Side-chain variants of a minibinder against bacterial glutathione S-transferase

This site on a bacterial glutathione S-transferase poses an awkward chemical problem. Much of it is loop, with methionines, prolines and aromatic rings interspersed among charged side chains and exposed backbone. A helical binder has to cover the greasy parts without stripping water from polar groups that it cannot satisfy.

Target sequence: MAIVLYHHPFSRAANTVWMLEEVGVEYELKFVDIMAGDQKKEEVTKLNPMGKLPLLVDGDTVVTESAAIGLYLADRYASGRLAPKLDDAARGTYFRWSLFAPSVIEPGSMAKAGNWEFRAGSAGWGNYDDMIATMESAISGRDFVLGKEFSMADVIFGGTIAYMLDFKMLEPRPSFTGYAKRVKARPAYAKSEARNKAVMDERGLKMPGA

Starting minibinder, 65 residues: RKLTDEERLEVDKEMYKLFQEYWGEVLKFAAENGLEDNEDFFMYAEYEMKGLYEETVEELEEELS

Modelled complex:
């Protein structure tokens, strides 16, 4: 039975389509009209009380949190290919950069953009300059976060960087822009973009300013 | 013609600077109008600048042709 992704092309679920294309499983997209607030209705909230996308259903398994979905898919459907095997020490670095995106980059970037008052020494995301330096260190001298081999960590970490560069939320540097270009060169990325665009066309959705 | 990687980086840097000023105005507007929790408002604001960026690159590449 096909995996079901609760989806809207203007949500984080757009990146989850890329995850699905990388692992190569059959999936269906269930449209959730976030403009109408449908993500806050019972159909979604009974599975995710946060009322947020992405939300993935794989048989009896429900997975929320974008990074958790990527880790689940890679371990379940692409072990040894997109996820280091359980006994591979590379899993330490793989987890580090997979979790760094939602745990540090997203809140640290939000805090910077919103000029939040907080104590960097107490906050798990630390201070912004350390975050930026750490992000660059993850890719300096290598093609992907694990070295030469692409993994689901690059979909999670790289997808976040690419998103932030696209929306001008991250200051561009050769390291970041070069990395974003490398991860976007994946054939599965192009397939995901086409799938997201198909949903936009089917639903008559236009980007603001188009 | 398409921008080289180096040319694109320079455009991206200028657009980043413009977005920082724009985003400051977006946050101020949201605070003044009770929109801090309005997902639609912020999504539209984000996509407006992405569209402008894409148009800017397209216009520049046409001028370089």
């Amino acid at each position: 039975m096909a995996i079901v992704l609760y989806h809207h092309p203007f949500s984080r679920a757009a990146n989850t389509v890329w995850m699905l294309e990388e692992v190569g499983v059959e999936y269906e997209l269930k449209f959730v009209d976030i403009m109408a607030g449908d993500q806050k209705k019972e159909e979604v909230t009974k599975l995710n009380p946060m009322g947020k996308l992405p939300l993935l259903v794989d048989g009896d398994t429900v997975v929320t949190e974008s990074a958790a979905i990527g880790l689940y898919l890679a371990d379940r459907y692409a072990s040894g290919r997109l996820a280091p095997k359980l006994d591979d020490a590379a899993r330490g670095t793989y987890f580090r950069w997979s979790l760094f995106a939602p745990s540090v980059i997203e809140p640290g970037s939000m805090a910077k953009a919103g000029n939040w008052e907080f104590r960097a020494g107490s906050a798990g995301w630390g201070n912004y300059d350390d975050m930026i330096a750490t992000m660059e260190s993850a890719i300096s001298g290598r093609d992907f976060v694990l070295g030469k081999e692409f993994s689901m960590a690059d979909v999670i970490f790289g997808g976040t960087i690419a998103y932030m560069l696209d929306f001008k939320m991250l200051e561009p540097r050769p390291s970041f822009t070069g990395y974003a270009k490398r991860v976007k060169a994946r054939p599965a990325y192009a397939k995901s973009e086409a799938r997201n665009k198909a949903v936009m066309d089917e639903r008559g959705l236009k980007m603001p300013g188009a | 013609r398409k921008l080289t990687d180096e040319e694109r980086l320079e455009v991206d840097k200028e657009m980043y600077k413009l977005f920082q000023e724009y985003w400051g105005e977006v946050l101020k507007f949201a605070a003044e109008n009770g929109l801090e929790d309005n997902e639609d408002f912020f999504m539209y604001a984000e996509y407006e600048m992405k569209g402008l960026y894409e148009e800017t690159v397209e216009e520049l590449e046409e001028e370089l042709s």

The binder presents two helices to the site. All structures and binding outcomes here are computational estimates, and none has been measured.

1. The first design, E54M+E55L, replaces two helix 2 glutamates that have no stable contact with the target. The pair leaves predicted affinity about unchanged, so the starting sequence remains the current lead. M54 lies against the target's M207 and L55 grazes its G209 and A210, but this added nonpolar contact brings no evident benefit.

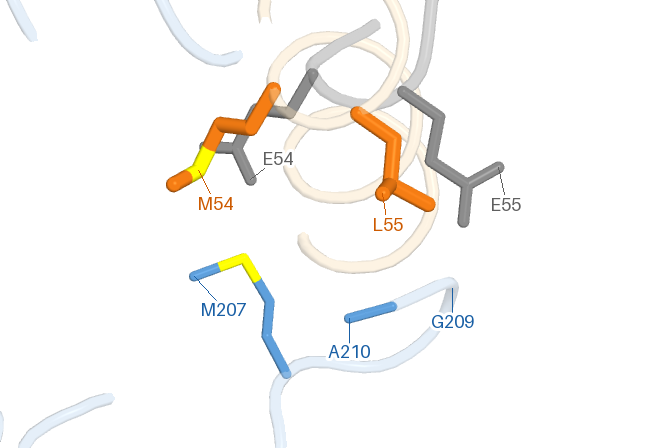
E54M+E55L near target M207, G209 and A210, with old side chains gray, new ones orange and target residues blue. Only one of the repeated predictions is pictured each time, with dashes for its possible hydrogen bonds; the description keeps to bonds found in a majority of the models.

2. E55G removes one of those glutamate side chains altogether. The complex is expected to form about as readily as with the current lead, which stays. Glycine makes no lasting contact either, suggesting that the interface asks little of this position.

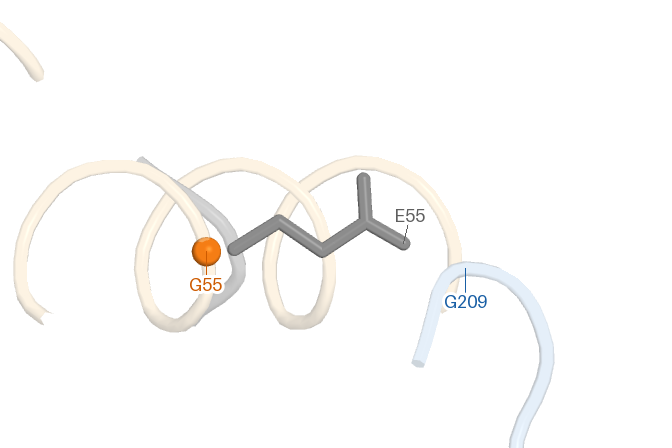
E55G beside target G209.

3. D12E lengthens a helix 1 aspartate that rests against the target's P172. This binder is predicted to engage less tightly than the current lead and is set aside. Its placement is too uncertain to assign new contacts. Since the charge is conserved, the extra methylene may simply fit poorly beside the proline.

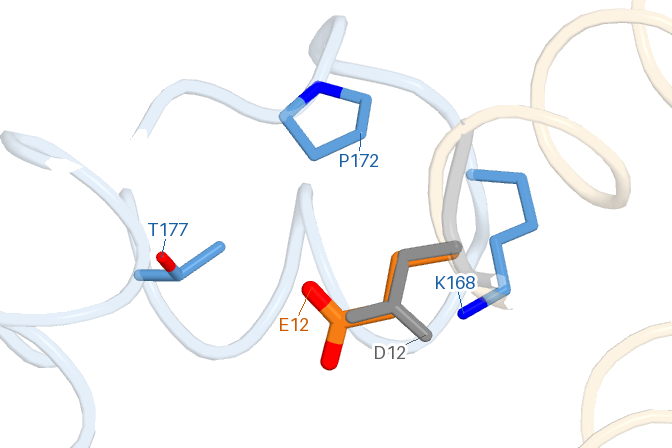
D12E with target K168, P172 and T177.

4. Q20S shortens a helix 1 glutamine that hydrogen-bonds to the backbone of target K168. With it in place, modelled binding stays about level, and the mutation is not kept. Serine has no stable partner, but binder Y16 trades target K168 for M169, while binder W23 and L27 reach target M169 and A113, respectively. These adjustments may offset the lost bond, or the bond may be worth little.

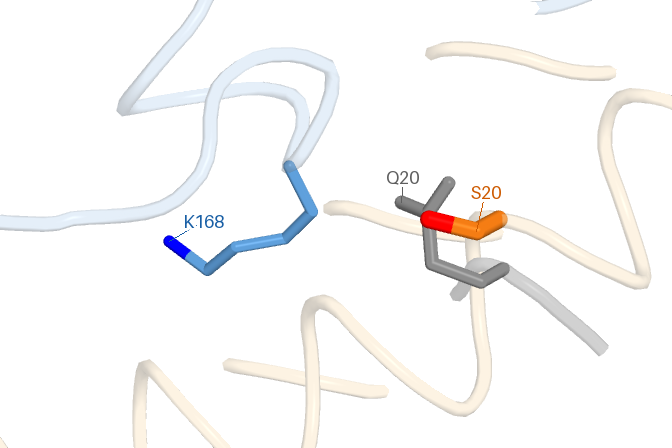
Q20S beside target K168.

5. E55Q swaps a glutamate with no lasting target contact for its neutral amide. When you put it into the binder, computed affinity roughly holds, and the current lead stays. Glutamine finds no partner either, so the charge here seems to matter little.

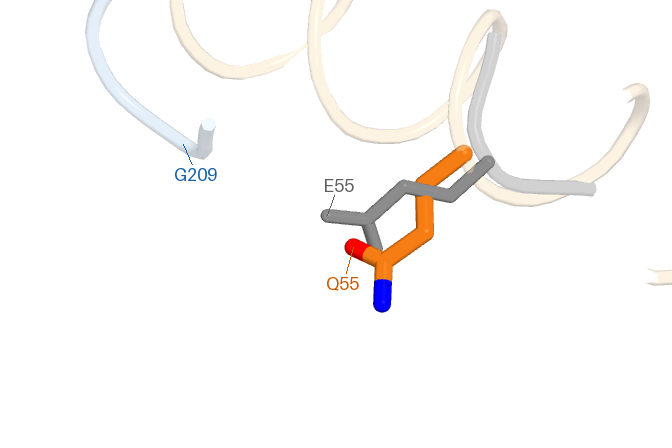
E55Q beside target G209.

6. M49F puts a ring on helix 2 where methionine has no persistent target contact. The mutation raises predicted affinity, and this design becomes the current lead. F49 settles against target K168 and binder F19 picks up target M169, although binder Q20 loses its backbone hydrogen bond. Lysine has a long hydrocarbon stem beneath its charge, and covering that stem plausibly accounts for the gain.

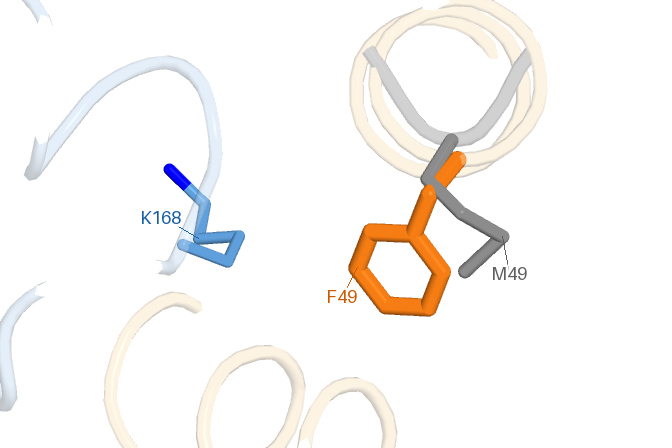
M49F beside target K168.

7. F19S exchanges the helix 1 ring touching target K168 and M169 for a small polar side chain. The complex is expected to form less readily than with the current lead, and the mutation is dropped. S19 still touches target K168 and hydrogen-bonds to its backbone, but no longer reaches M169, and binder W23 loses target A113. The new bond apparently cannot repay the loss of so much side chain.

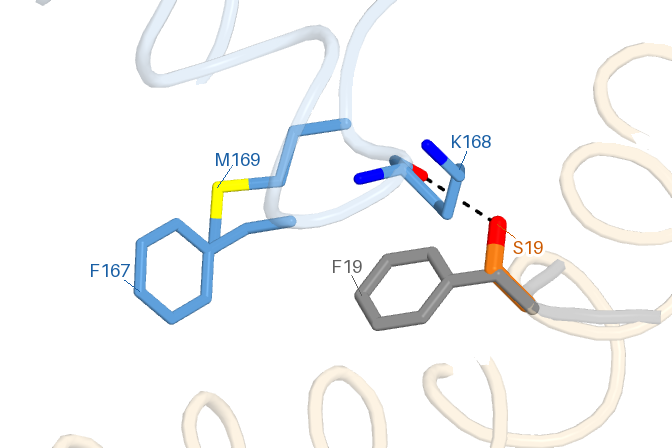
F19S with target F167, K168 and M169.

8. L9V trims a helix 1 leucine that lies across target P172, R173 and P174. This binder is predicted to engage less tightly than the current lead, so leucine stays. Valine has no sustained contact there. It is also hydrophobic, but is probably too short to reach this proline-rich stretch.

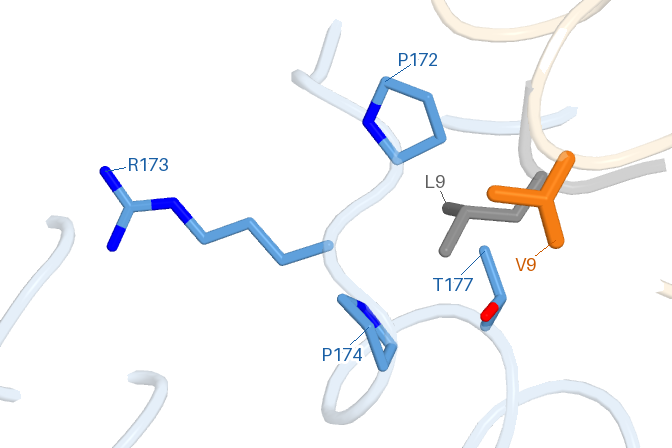
L9V with target P172, R173, P174 and T177.

9. Y53F removes the hydroxyl from a helix 2 tyrosine that leans on target K168. Modelled binding falls, and tyrosine is retained. F53 touches the same lysine, so the contacts do not explain the loss.

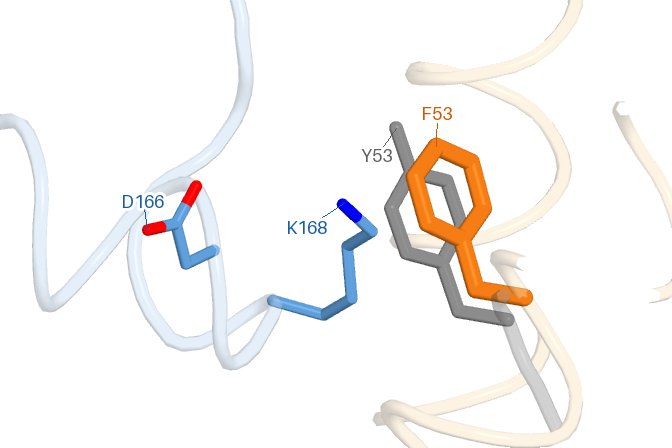
Y53F with target D166 and K168.

10. F19Q replaces the ring against target K168 and M169 with a flexible amide. When you put it into the binder, computed affinity rises, making this the current lead, with M49F carried along. Q19 stays against target K168, binder Y16 gains target M169, and binder Q20 hydrogen-bonds to target K112. Position 19 evidently need not be aromatic. Glutamine may preserve reach that serine lacks while letting its neighbors settle more closely than phenylalanine does.

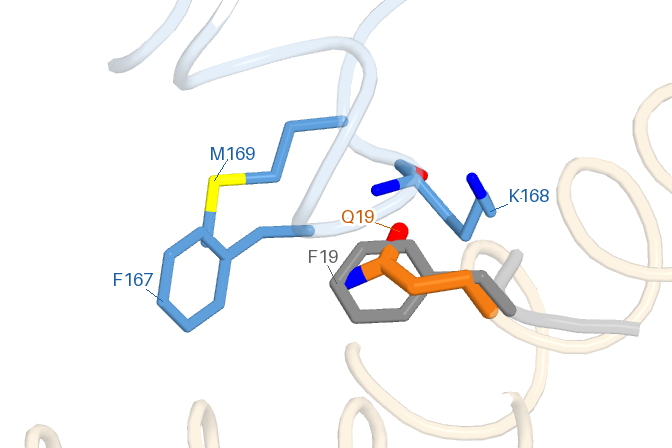
F19Q with target F167, K168 and M169.

11. M15F+M43V changes two methionines, the first touching target K168 from helix 1 and the second touching target M35 from helix 2. The pair raises predicted affinity, and both mutations join the current lead. F15 adds another ring beside target K168, while V43 meets both F10 and M35 of the target. Binder Q19 gains target M169 and binder D40 gains target M35. Binder E39 exchanges a salt bridge with target K52 for a hydrogen bond to target Q39, and binder W23 loses target A113. Both helices may be better seated, but the benefit cannot be assigned to either mutation alone.

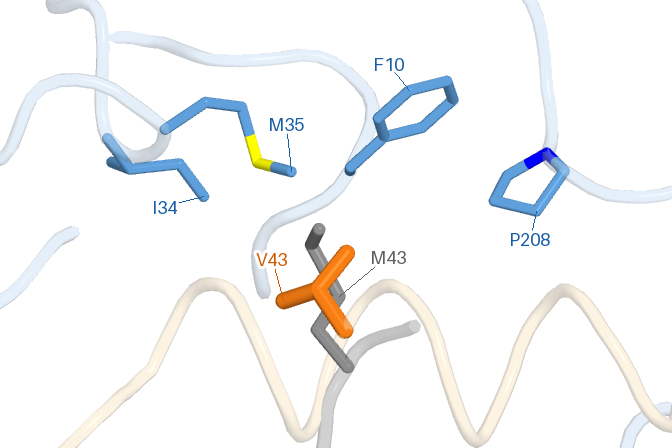
M43V with target F10, I34, M35 and P208.

12. Y47S cuts back a helix 2 tyrosine that spans target F10, F167, M207 and P208. The complex is expected to form far less readily, and the current lead stands. Serine keeps only P208. The tyrosine ring probably ties together a hydrophobic patch built from distant parts of the target chain, which a side chain as small as serine cannot cover.

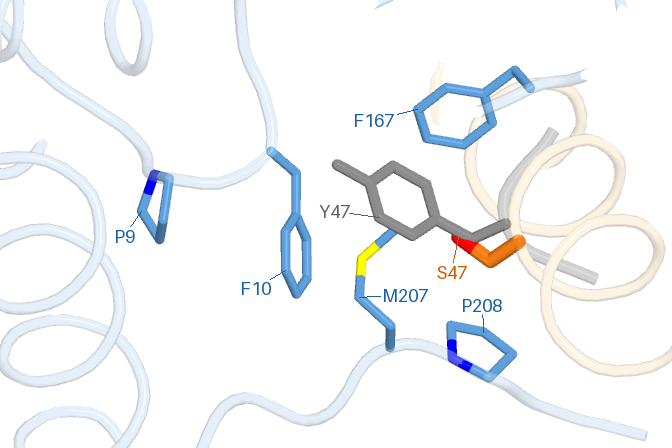
Y47S with target P9, F10, F167, M207 and P208.

13. E55K reverses the charge of a glutamate that now just brushes target G209. This binder is predicted to engage about as tightly as the current lead and is not adopted. Lysine makes no stable contact, which fits the indifference of this position to earlier replacements.

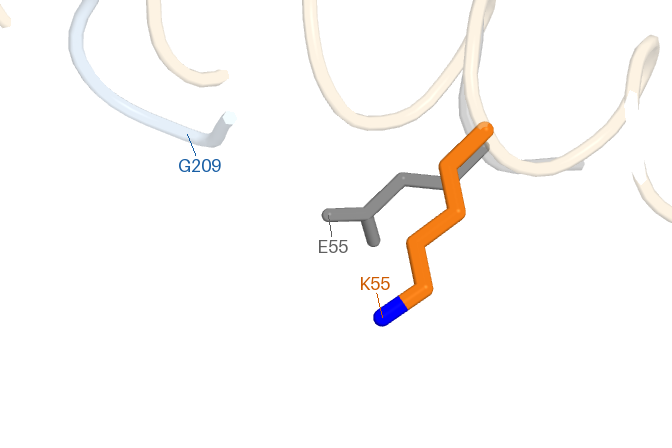
E55K beside target G209.

14. Y16E substitutes an acid for the helix 1 tyrosine that hydrogen-bonds to target K112 and lies along target M169, L170, E171 and P172. Modelled binding falls sharply, so tyrosine stays. The binder cannot be placed reliably enough to describe new contacts. Likely costs are the loss of a broad ring against the loop and the arrival of a negative charge near target E171.

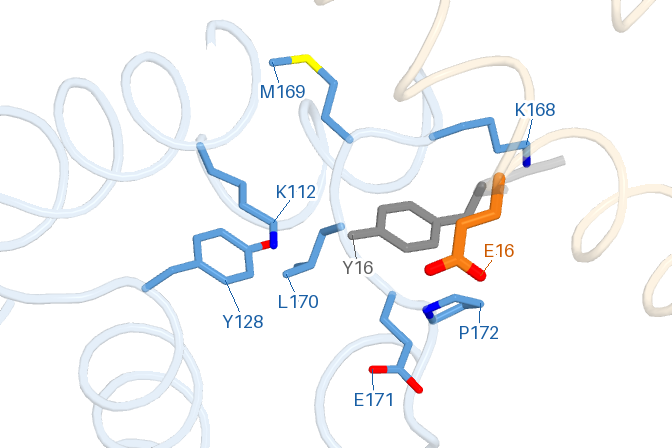
Y16E with target K112, Y128 and the loop from K168 to P172.

15. D40G removes the side chain of a helix 2 aspartate resting on target M35. Computed affinity rises greatly, and this design becomes the current lead. G40 only skims target I34 and M35, but farther along the helix binder Y44 gains target M207, and binder Y47 extends to target G209 and A210. Glycine usually costs helix stability. Here, removing a carboxylate from a greasy surface may outweigh that cost and let the helix seat better.

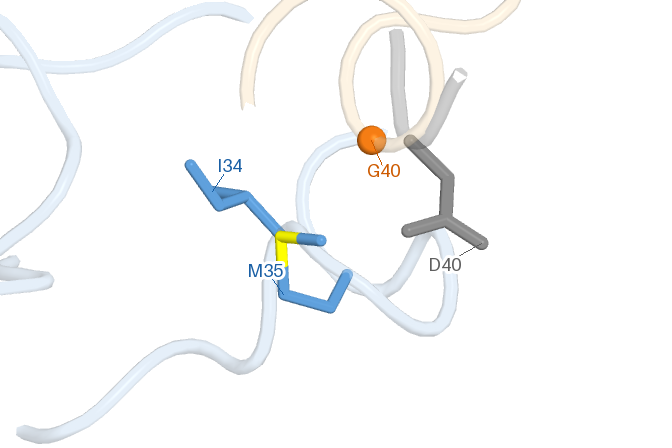
D40G beside target I34 and M35.

16. Y16E is now made in the binder carrying G40, where the tyrosine hydrogen-bonds to target K112 and touches target M169, L170 and E171. It lowers predicted affinity by a wide margin and is rejected. E16 forms a salt bridge with target K112, and the binder shifts. Binder Q20 bonds to the backbone of that lysine, binder D37 pairs with target K40, and binder Y44 reaches target M35. Meanwhile binder L9 loses target P172 and P174, and binder K13 loses P172. The new polar pairings seem a poor exchange for helix 1's hold on the loop.

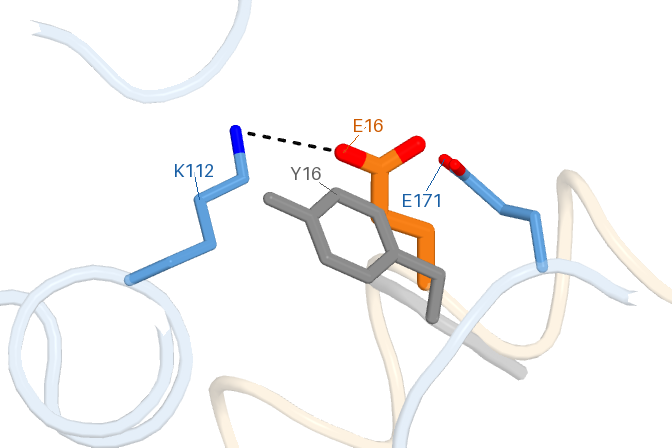
Y16E with target K112 and E171, the old binder superimposed on the new pose.

17. Y16M+Q19V replaces that same tyrosine together with the glutamine touching target K168 and M169. The complex is expected to form far less readily than with the current lead, and neither mutation is kept. M16 still covers target M169, L170 and E171 but lacks the hydrogen bond to K112, and V19 touches target A113 instead of the loop. Binder Q20 gains target K112 and A113, and binder V43 gains target M207, while binder L9, K13 and F15 lose target P174, P172 and K168, respectively. Helix 1 appears to loosen along the loop, though either mutation could be responsible.

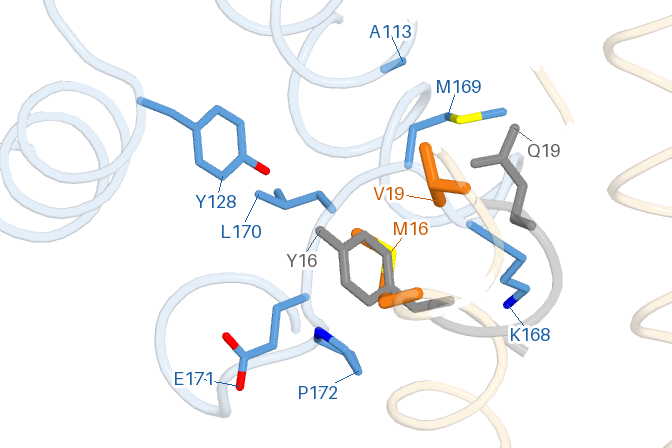
Y16M+Q19V with target A113, Y128 and the loop from K168 to P172.

18. L9W+Y53T enlarges the leucine on target P172 and P174 and shrinks the tyrosine on target K168. This binder is predicted to engage less tightly than the current lead, which stays. W9 hydrogen-bonds to the backbone of target P172 in place of leucine's nonpolar contacts, and T53 still touches target K168. Binder R8 comes close to that lysine's like charge, binder Y16 loses its bond to target K112, and binder Y44 and Y47 lose target M207 and G209, respectively. Repulsion and poorer fit may both contribute, and the effects of the two mutations cannot be separated.

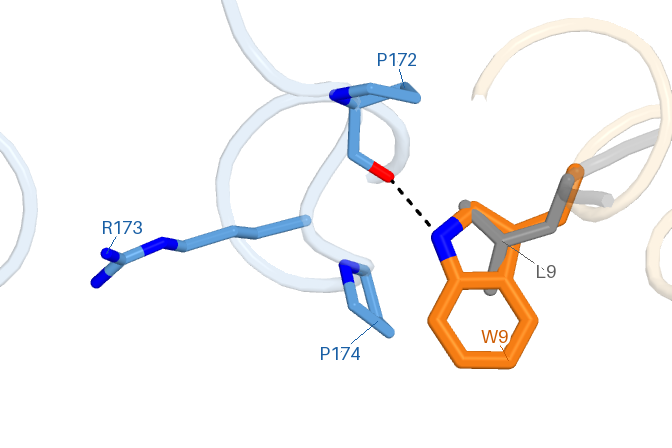
L9W with target P172, R173 and P174.

The best of the series is design 15, which carries M15F+F19Q+D40G+M43V+M49F. It is predicted to bind far better than the starting sequence, and its interface is modelled with confidence.

Final sequence: RKLTDEERLEVDKEFYKLQQEYWGEVLKFAAENGLEDNEGFFVYAEYEFKGLYEETVEELEEELS

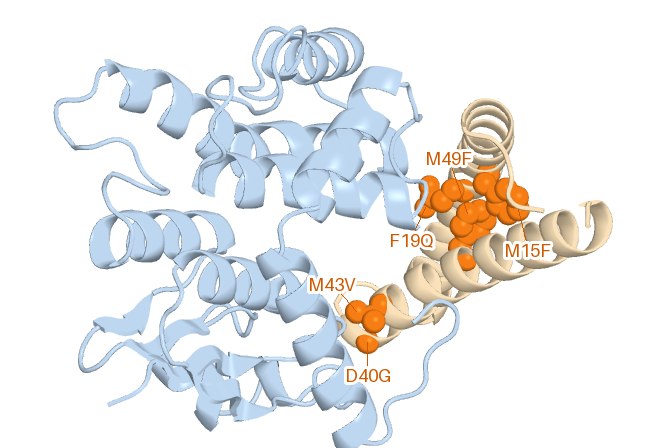
The whole final complex, with the target pale blue, the binder pale orange and side chains that differ from the start as orange spheres.

The predictions favor a binder that surrounds target K168 and follows the loop beyond it. Binder F15, F49 and Y53 supply rings around the lysine, with tyrosine preferred to phenylalanine at 53. At binder position 19, glutamine does better than phenylalanine, and serine does worse. Binder L9, D12 and K13 rest on target P172, where size appears to matter: leucine is favored over valine at 9, and aspartate over glutamate at 12.

Two binder tyrosines appear to carry much of the interface. Y16 lies along target M169 to E171 while hydrogen-bonding to K112, and Y47 covers the patch around target F10, F167, M207 and P208. Facing target I34 and M35, the predictions strongly favor glycine over aspartate at binder position 40, and accommodate valine at 43. They argue against an acid at 16, even one that makes a salt bridge, and against a small polar residue at 47. Binder position 55 tolerates varied chemistry, with no predicted gain from any replacement tried.